# Variants of an antibody Fv against ubiquitin-related modifier 1

The starting design is an antibody Fv modelled against a largely helical surface of ubiquitin-related modifier 1 from Schizosaccharomyces. All structures and binding changes here are computed, not measured.

Target: MAIKVELLGGLDLLFNKQKALSLSLSNLGSTKLGSLIDYMAQIIEKPSQKDLFILNGTVRPGIIVLVNDQDWELLEKEEYNLEEGDEVVFVSTLHGG

Starting design: VH: QVQLVQSGAEVKKPGASVKVSCKASGYTFTYGKIEWVRQAPRQGLEWMGEISRNTGKTRLNQKFKDRVTMTRDTSTSTVYMELSSLRSEDTAVYYCARNAVRSYDFYWGQGTLVTVSS VL: DIVMTQTPLSLSVTPGQPASISCRSSQSLLDELGVNALYWYLHKPGQPPQLLIYEASKRASGVPDRFSGSGSGTDFTLKISRVEAEDVGVYYCMQDDQIPYTFGGGTKVEIK

Computed backbone of the complex, before any changes:
């Protein structure tokens, strides 16, 4: 019942320096990738840092979202239904300043 | 939309304790943090601490560390703040608040007036 | 604890005129990710605080563009380009860089 989440490109700093998380699908509000994104946004350590992950109601531009090595753009984005054993990777490709 | 509903006003004597509840309604938000902030009459805002709803861990303002306890009940989506050894200076409106899921907006409870008088 | 010092303590403003509020922190609020951990709130009696500005300069949802924030590190400013009657209240800066989170002492804005 678990999925794996990896945080690359410095995103681990938003999540208490955790580079990987293992999450139970039963602990999300639905099986949708959007529910995982909601969960991730809610556990960011400092509220002042939230827009480094979420901007204008969606994943910040410049963050790549992969599900089992496939870009989420190919998978219906937030509407993708997660399955047990899925690996979701968030990669920031932008640098400050 | 998420609402935070707090328990009603309370009148207490010095030395007693008060337990204020904060319940999320319409909601699956069992993760994230609830902040507690108070405002005494004619004074500014004061952060008391926070509780992580997903872990139950707290971070407390050292000013209140020995007198404040924050707990949660995940089955009812409710958090509690208990302040013990009440003094007249603890008379204040107590607010719970949380960050919105995907923005910087905060949702605030309606406030709970606690009056400490002999 | 990070001390947040606001000036002035009060402003009396003619409607339609600008207002400016300063907030100074005892330590830099620029965090390890380059974000200024500084908020501005408006608090009207009988209501919960209303968020105006986050990250020192970004307007919260639904906040009119006459509100703007600026500054970095230790010195921050909230500006209201044209004060309206609905802007009356007490303005607070707040930091969440480290616990305890702390508020400034407040700036009361009134219409004269």
């Amino acid at each position: 019942m678990a999925i794996k989440v990896e945080l690359l490109g410095g995103l681990d700093l938003l999540f208490n320096k955790q580079k990987a998380l293992s999450l139970s699908l039963s602990n999300l509000g639905s099986t949708k990738l959007g529910s995982l994104i909601d969960y991730m946004a809610q556990i960011i350590e400092k509220p002042s840092q939230k827009d480094l992950f979420i901007l204008n109601g969606t994943v910040r531009p410049g963050i790549i979202v992969l599900v089992n090595d496939q870009d989420w753009e190919l998978l219906e984005k937030e509407e993708y239904n997660l399955e047990e054993g899925d690996e979701v990777v968030f990669v920031s490709t932008l640098h400050g300043g | 939309q998420v609402q935070l509903v707090q328990s009603g006003a309370e009148v207490k004597k010095p030395g007693a304790s008060v337990k204020v509840s904060c319940k999320a309604s319409g909601y699956t938000f069992t993760y994230g943090k609830i902040e507690w902030v108070r405002q005494a009459p004619r004074q500014g805002l004061e952060w008391m601490g926070e509780i992580s709803r997903n872990t139950g861990k707290t971070r407390l303002n050292q000013k209140f560390k020995d007198r404040v306890t924050m707990t949660r009940d995940t089955s009812t989506s409710t958090v509690y703040m208990e302040l013990s050894s009440l003094r007249s200076e603890d008379t204040a409106v107590y607010y719970c608040a949380r960050n919105a899921v995907r923005s910087y907006d905060f949702y605030w409870g309606q406030g709970t007036l606690v009056t400490v008088s002999s | 604890d990070i001390v947040m010092t606001q000036t002035p303590l009060s402003l009396s403003v003619t409607p339609g005129q600008p207002a400016s509020i300063s907030c100074r922190s005892s330590q830099s609020l620029l965090d390890e990710l380059g974000v200024n951990a500084l908020y501005w709130y408006l608090h009207k009696p009988g209501q919960p605080p209303q968020l105006l500005i986050y990250e020192a300069s970004k307007r919260a949802s639904g906040v009119p563009d006459r509100f703007s924030g600026s500054g970095s590190g230790t010195d921050f400013t909230l500006k209201i380009s044209r004060v309206e009657a609905e802007d009356v209240g007490v303005y607070y800066c707040m930091q969440d860089d480290q616990i305890p989170y702390t508020f400034g002492g407040g700036t009361k804005v009134e219409i004269k």

Binder residues carry H: or L: for the heavy or light chain, and target residues have no prefix. Numbering runs sequentially along each chain.

The heavy chain's third binding loop, CDR-H3, surrounds K50 with hydrogen bonds and extends H:R102 toward D38 and E78. Nearby, H:K33 and H:R59 pair with E45. The light chain meets K46, S48, Q49 and D51, while L:L33 and L:V35 rest against L52.

Each mutant is built on the best design so far, called the parent, and compared with it.

## H:G32R and H:V101K

The mutant carrying H:G32R and H:V101K is predicted to be strongly affinity-reducing. In the parent, H:G32 of CDR-H1 grazes Q42, while H:V101 lies against D38 and Q42 and hydrogen-bonds to K50 through its backbone. Long, positive side chains may crowd this region, but the mutant cannot be placed reliably, so the cause is uncertain. Both are discarded.

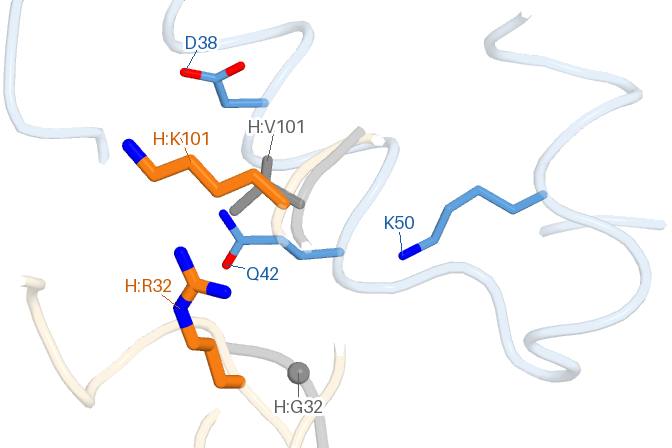
H:V101K and H:G32R, with old side chains in gray, new ones in orange and target residues D38, Q42 and K50 in blue. Here and below, any dashes link polar atoms that lie close in one sampled model; the description keeps to bonds found in a majority of the models.

## H:F29D

With H:F29D, predicted binding holds steady. The CDR-H1 phenylalanine only brushes Q42, and aspartate finds no lasting partner, suggesting a peripheral position. Elsewhere, H:K33 loses its hydrogen bond to the E45 backbone without evident cost. The parent stays.

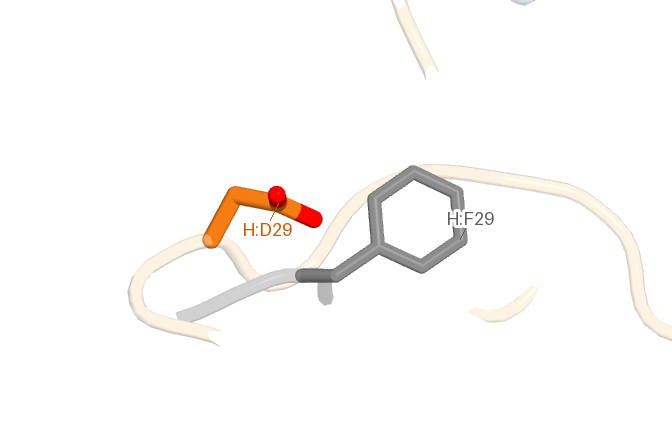
H:F29D, with the old binder laid onto the new pose and no target residue close enough to draw.

## H:V101M and L:D96N

The H:V101M and L:D96N variant is one to drop, as it is expected to bind far worse. Methionine lengthens the compact side chain beside D38 and Q42. Asparagine removes the charge from a CDR-L3 residue that hydrogen-bonds to the side chain and backbone of S48. No dependable model of the complex emerges, and either replacement could be responsible.

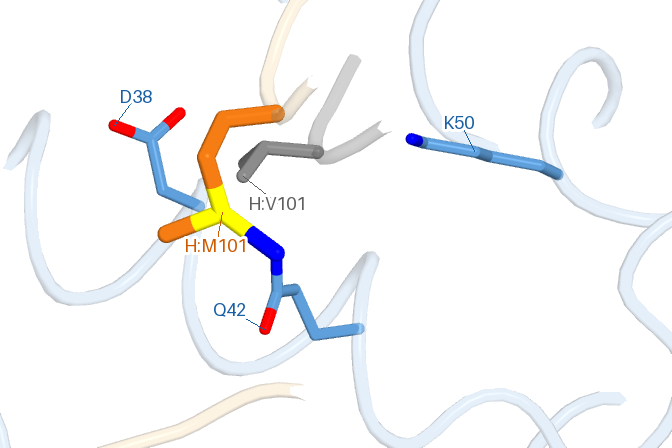
H:V101M beside D38, Q42 and K50.

## H:N54D and H:Y104Q

Swapped into the parent, H:N54D and H:Y104Q boost predicted binding. H:Y104 lies across P47, S48, K50 and D51, hydrogen-bonding along that helix, whereas the smaller glutamine bonds just to the P47 backbone. In CDR-H2, H:N54 skims I43, and the aspartate has no stable contact.

This thinner set of contacts does not explain the gain. The bulky ring may fit awkwardly against the helix, but neither replacement is tested alone. Both enter the new parent.

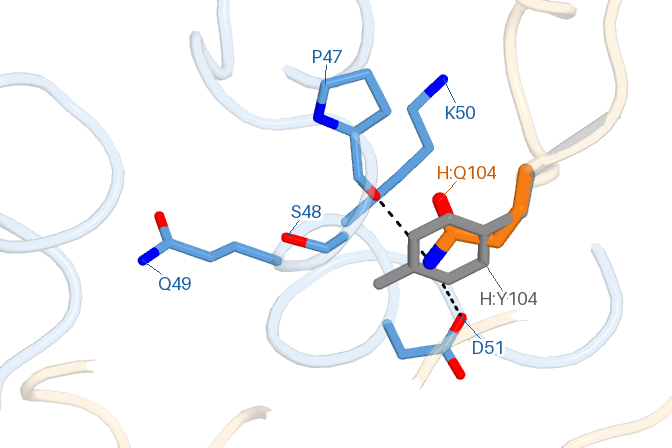
H:Y104Q along the target stretch from P47 to D51.

## H:F29T and H:Y31N

The mutant combining H:F29T and H:Y31N is computed to be affinity-neutral. H:Y31 covers N27, L28, Y39 and Q42 and hydrogen-bonds to the N27 backbone; asparagine retains only the packing against target Y39. Neither H:F29 nor its threonine replacement engages the target. A new bond from H:Q104 to the S48 backbone may offset the losses. The parent is retained.

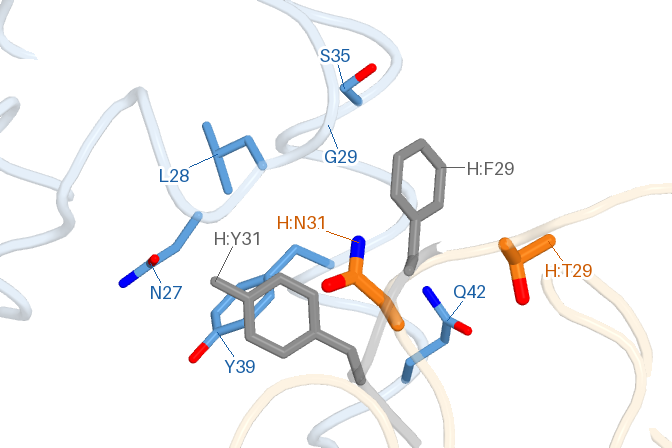
H:Y31N and H:F29T near target residues N27, L28, Y39 and Q42.

## H:R59W and H:S103Q

With H:R59W and H:S103Q, modelled binding weakens sharply. H:R59 in CDR-H2 leans on E45 and forms a salt bridge that tryptophan cannot supply. H:S103 bonds to K50 through its backbone, which a larger side chain might displace. Both explanations are tentative because the mutant has no trustworthy pose. Neither replacement is kept.

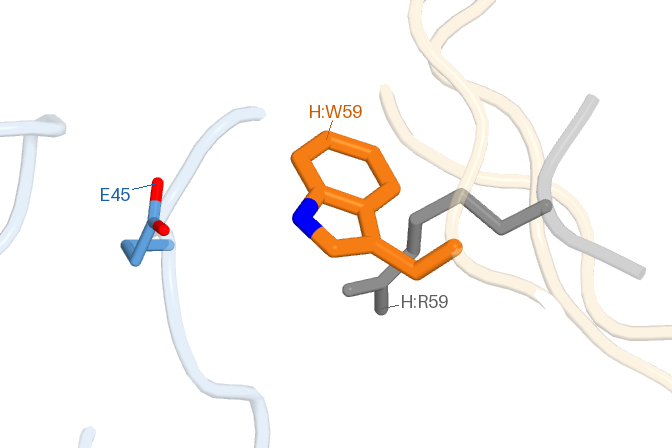
H:R59W next to E45.

## H:F29D and H:R53L

The H:F29D and H:R53L variant brings no predicted gain or loss. The aspartate comes just within reach of Q42, while neither H:R53 nor the leucine holds a target contact from CDR-H2. H:Y31 lets go of N27, again suggesting that this edge contact is dispensable. The parent is unchanged.

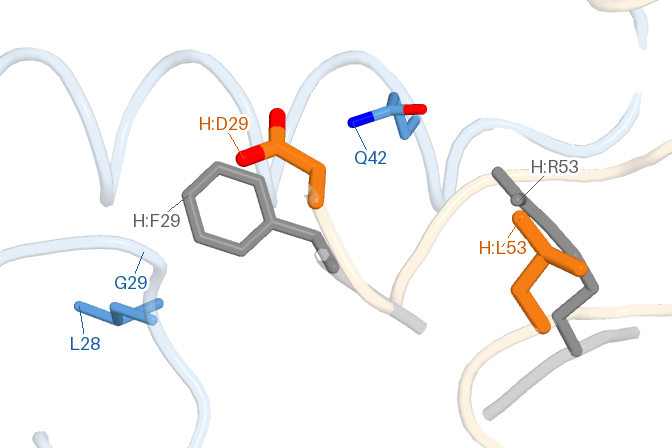
H:F29D and H:R53L with target residues L28, G29 and Q42.

## L:Y101W

Introduced into the parent, L:Y101W improves computed binding. The CDR-L3 tyrosine scarcely reaches E45, but tryptophan settles against P47. Proline rings pack well on aromatic faces, so the broader indole plausibly supplies the gain. H:Q104 also shifts its hydrogen bond from the backbone of P47 to that of S48. This mutant becomes the parent.

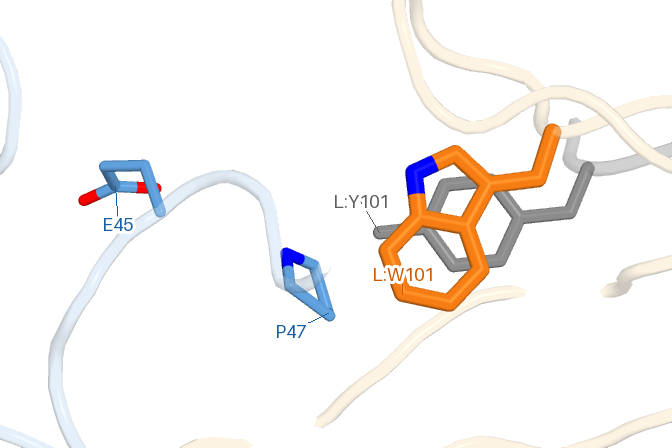
L:Y101W beside E45 and P47.

## H:A100S and L:E55S

The H:A100S and L:E55S mutant is classed as affinity-neutral in the prediction. H:S100 preserves the backbone bond to K50. In CDR-L2, L:E55 presses against the similarly negative D51, whereas serine only grazes S48. Relief of repulsion may be balanced by lost packing. H:Q104 adds a bond to the P47 backbone, but the parent stands.

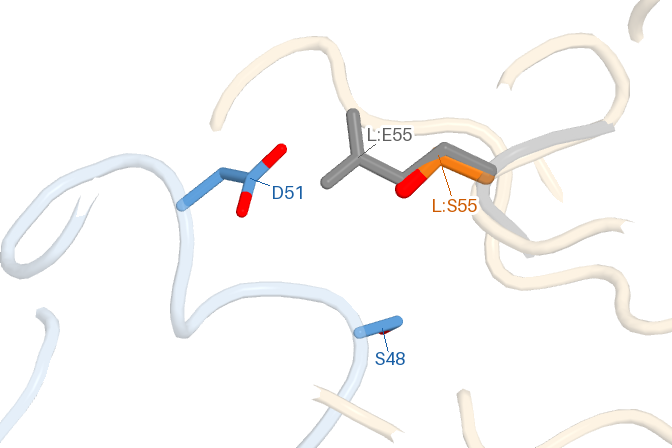
L:E55S near S48 and D51.

## H:D54R and H:S103M

With H:D54R and H:S103M, predicted binding weakens. Arginine packs against and hydrogen-bonds to target Y39, which aspartate hardly reaches, and methionine keeps the backbone bond to K50. However, H:Q104 leaves S48 for the P47 backbone, and L:D96 gains contact with P47. The looser hold on S48 may outweigh the additions. The pair is set aside.

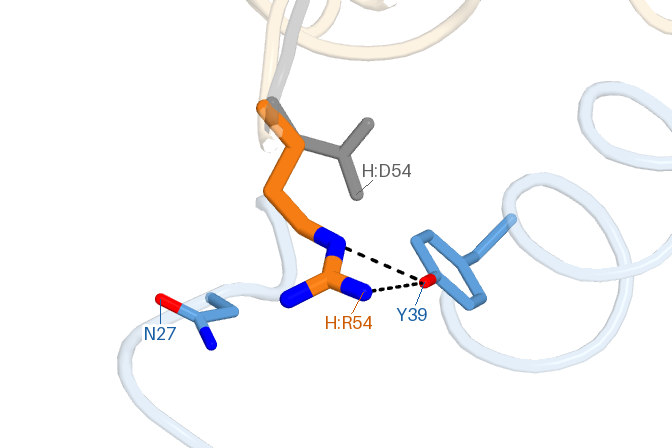
H:D54R with target residues N27 and Y39.

## L:Y39N and L:D97N

The L:Y39N and L:D97N variant is dropped, with worse binding predicted. L:Y39 in CDR-L1 rests on S48 and hydrogen-bonds to its backbone, and the shorter asparagine does neither. L:N97 keeps the backbone bond to K46 but trades the salt bridge for a hydrogen bond. H:Q104 also moves from S48 to P47. Lost reach, lost charge or both could account for the decline.

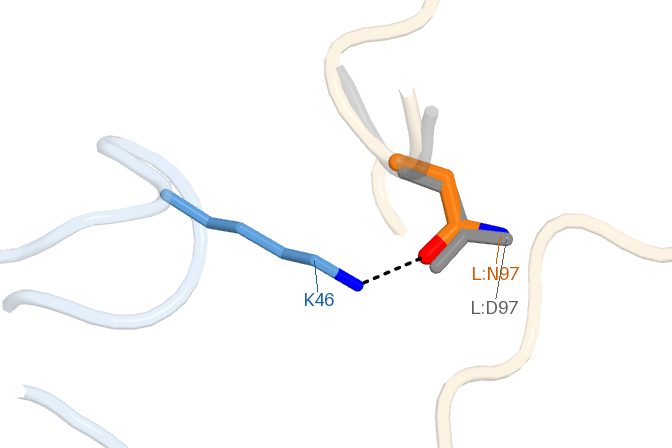
L:D97N next to K46.

## H:N99D and H:S103T

Placed in the parent, H:N99D and H:S103T do not appreciably alter modelled binding. Aspartate turns a hydrogen bond with K50 into a salt bridge, and threonine maintains its backbone bond to that lysine. Meanwhile, H:A100 loses its bond to K50 and H:Q104 its bond to S48, perhaps cancelling any benefit of the charge pair. Neither is carried forward.

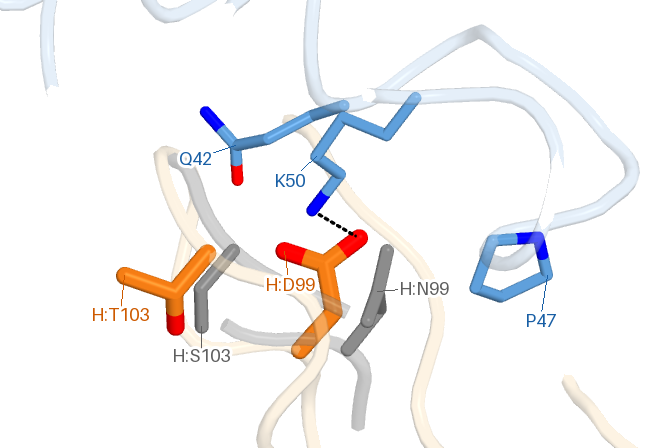
H:N99D and H:S103T with Q42, P47 and K50.

## H:F106L

The H:F106L mutant is predicted to be affinity-neutral. Leucine gives up the contact this CDR-H3 phenylalanine makes with P47, and H:N99 and H:V101 lose their hydrogen bonds to K50. The contacts do not explain why this costs so little. The parent keeps phenylalanine.

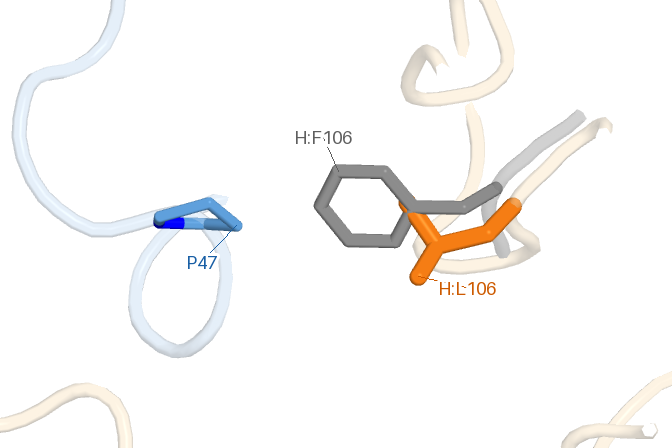
H:F106L beside P47.

## H:R102Y and L:Y39G

With H:R102Y and L:Y39G, computed binding falls steeply. H:R102 forms salt bridges with D38 and E78 and hydrogen-bonds to the G34 and G57 backbones. Tyrosine preserves the packing against I54 and G57, but its polar contact is limited to a hydrogen bond with D38.

Glycine removes the hold of L:Y39 on S48, and packing also lapses between H:Y31 and N27 and between L:E55 and D51. Weakening separate anchors together probably explains the large decline, though their shares are unknown. Both replacements are rejected.

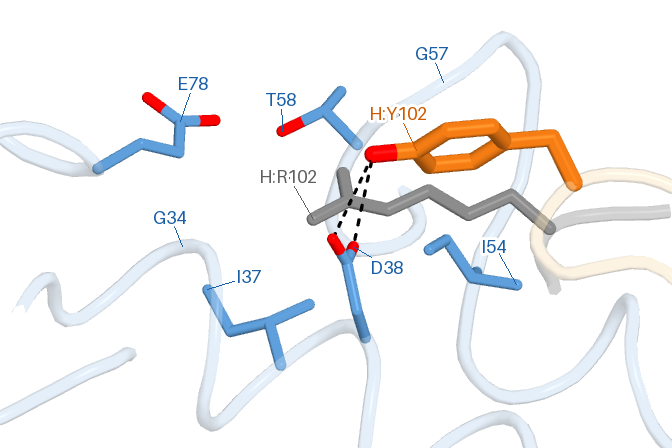
H:R102Y among G34, D38, I54, G57 and E78.

## H:S103T

The H:S103T variant shows neither gain nor loss in predicted binding. The bond to K50 comes from the backbone and survives the extra methyl group, although neighboring H:R102 no longer packs against G57. Threonine appears small enough to be tolerated, and the parent keeps serine.

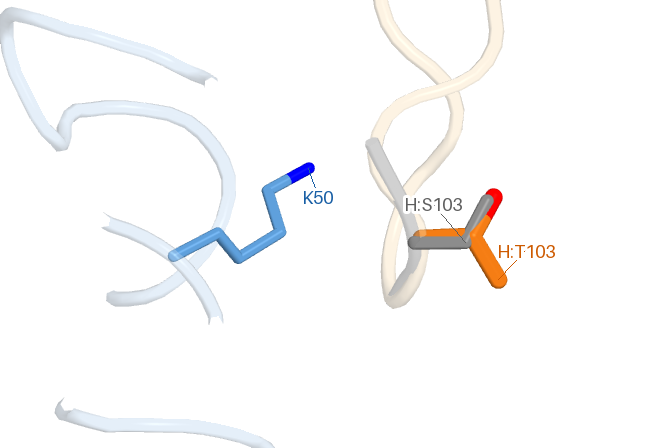
H:S103T next to K50.

## The final design: H:N54D, H:Y104Q and L:Y101W

The best design in the series carries H:N54D, H:Y104Q and L:Y101W. It is predicted to bind far better than the start, with moderate confidence in the modelled interface.

Final design: VH: QVQLVQSGAEVKKPGASVKVSCKASGYTFTYGKIEWVRQAPRQGLEWMGEISRDTGKTRLNQKFKDRVTMTRDTSTSTVYMELSSLRSEDTAVYYCARNAVRSQDFYWGQGTLVTVSS VL: DIVMTQTPLSLSVTPGQPASISCRSSQSLLDELGVNALYWYLHKPGQPPQLLIYEASKRASGVPDRFSGSGSGTDFTLKISRVEAEDVGVYYCMQDDQIPWTFGGGTKVEIK

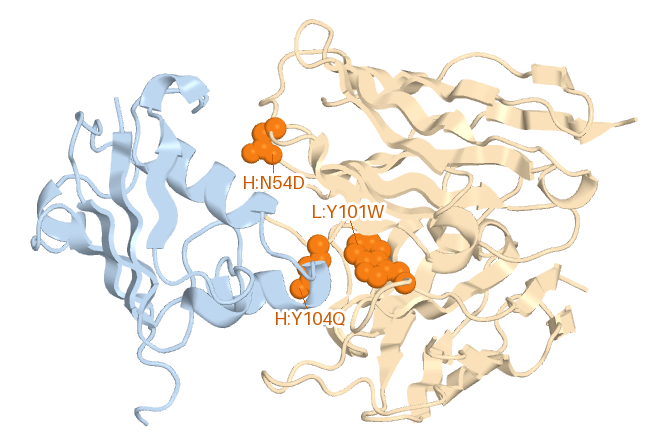
The final complex, with the target pale blue, the binder pale orange and the side chains from H:N54D, H:Y104Q and L:Y101W as orange spheres.

## What this target wants from a binder

The predictions favor a close fit along the stretch from E45 to L52. The clearest evidence supports a broad aromatic, L:W101, against P47. Around S48, the best design uses hydrogen-bonding side chains at L:Y39, L:D96 and H:Q104, although the glutamine's benefit is seen only together with H:D54. K50 is held largely by the CDR-H3 backbone, with compact side chains such as H:V101 and either H:S103 or H:T103.

Complementary charges surround this center: H:R102 for D38 and E78, H:R59 for E45, and L:D97 for K46. The predictions argue against removing these charges, shortening L:Y39, or putting long side chains in place of H:V101 and H:S103, though each warning rests on paired replacements. H:F29, H:Y31, H:R53 and H:F106 tolerate the changes tried. Extra contacts alone do not ensure better predicted binding, particularly when the hold on S48 is loosened.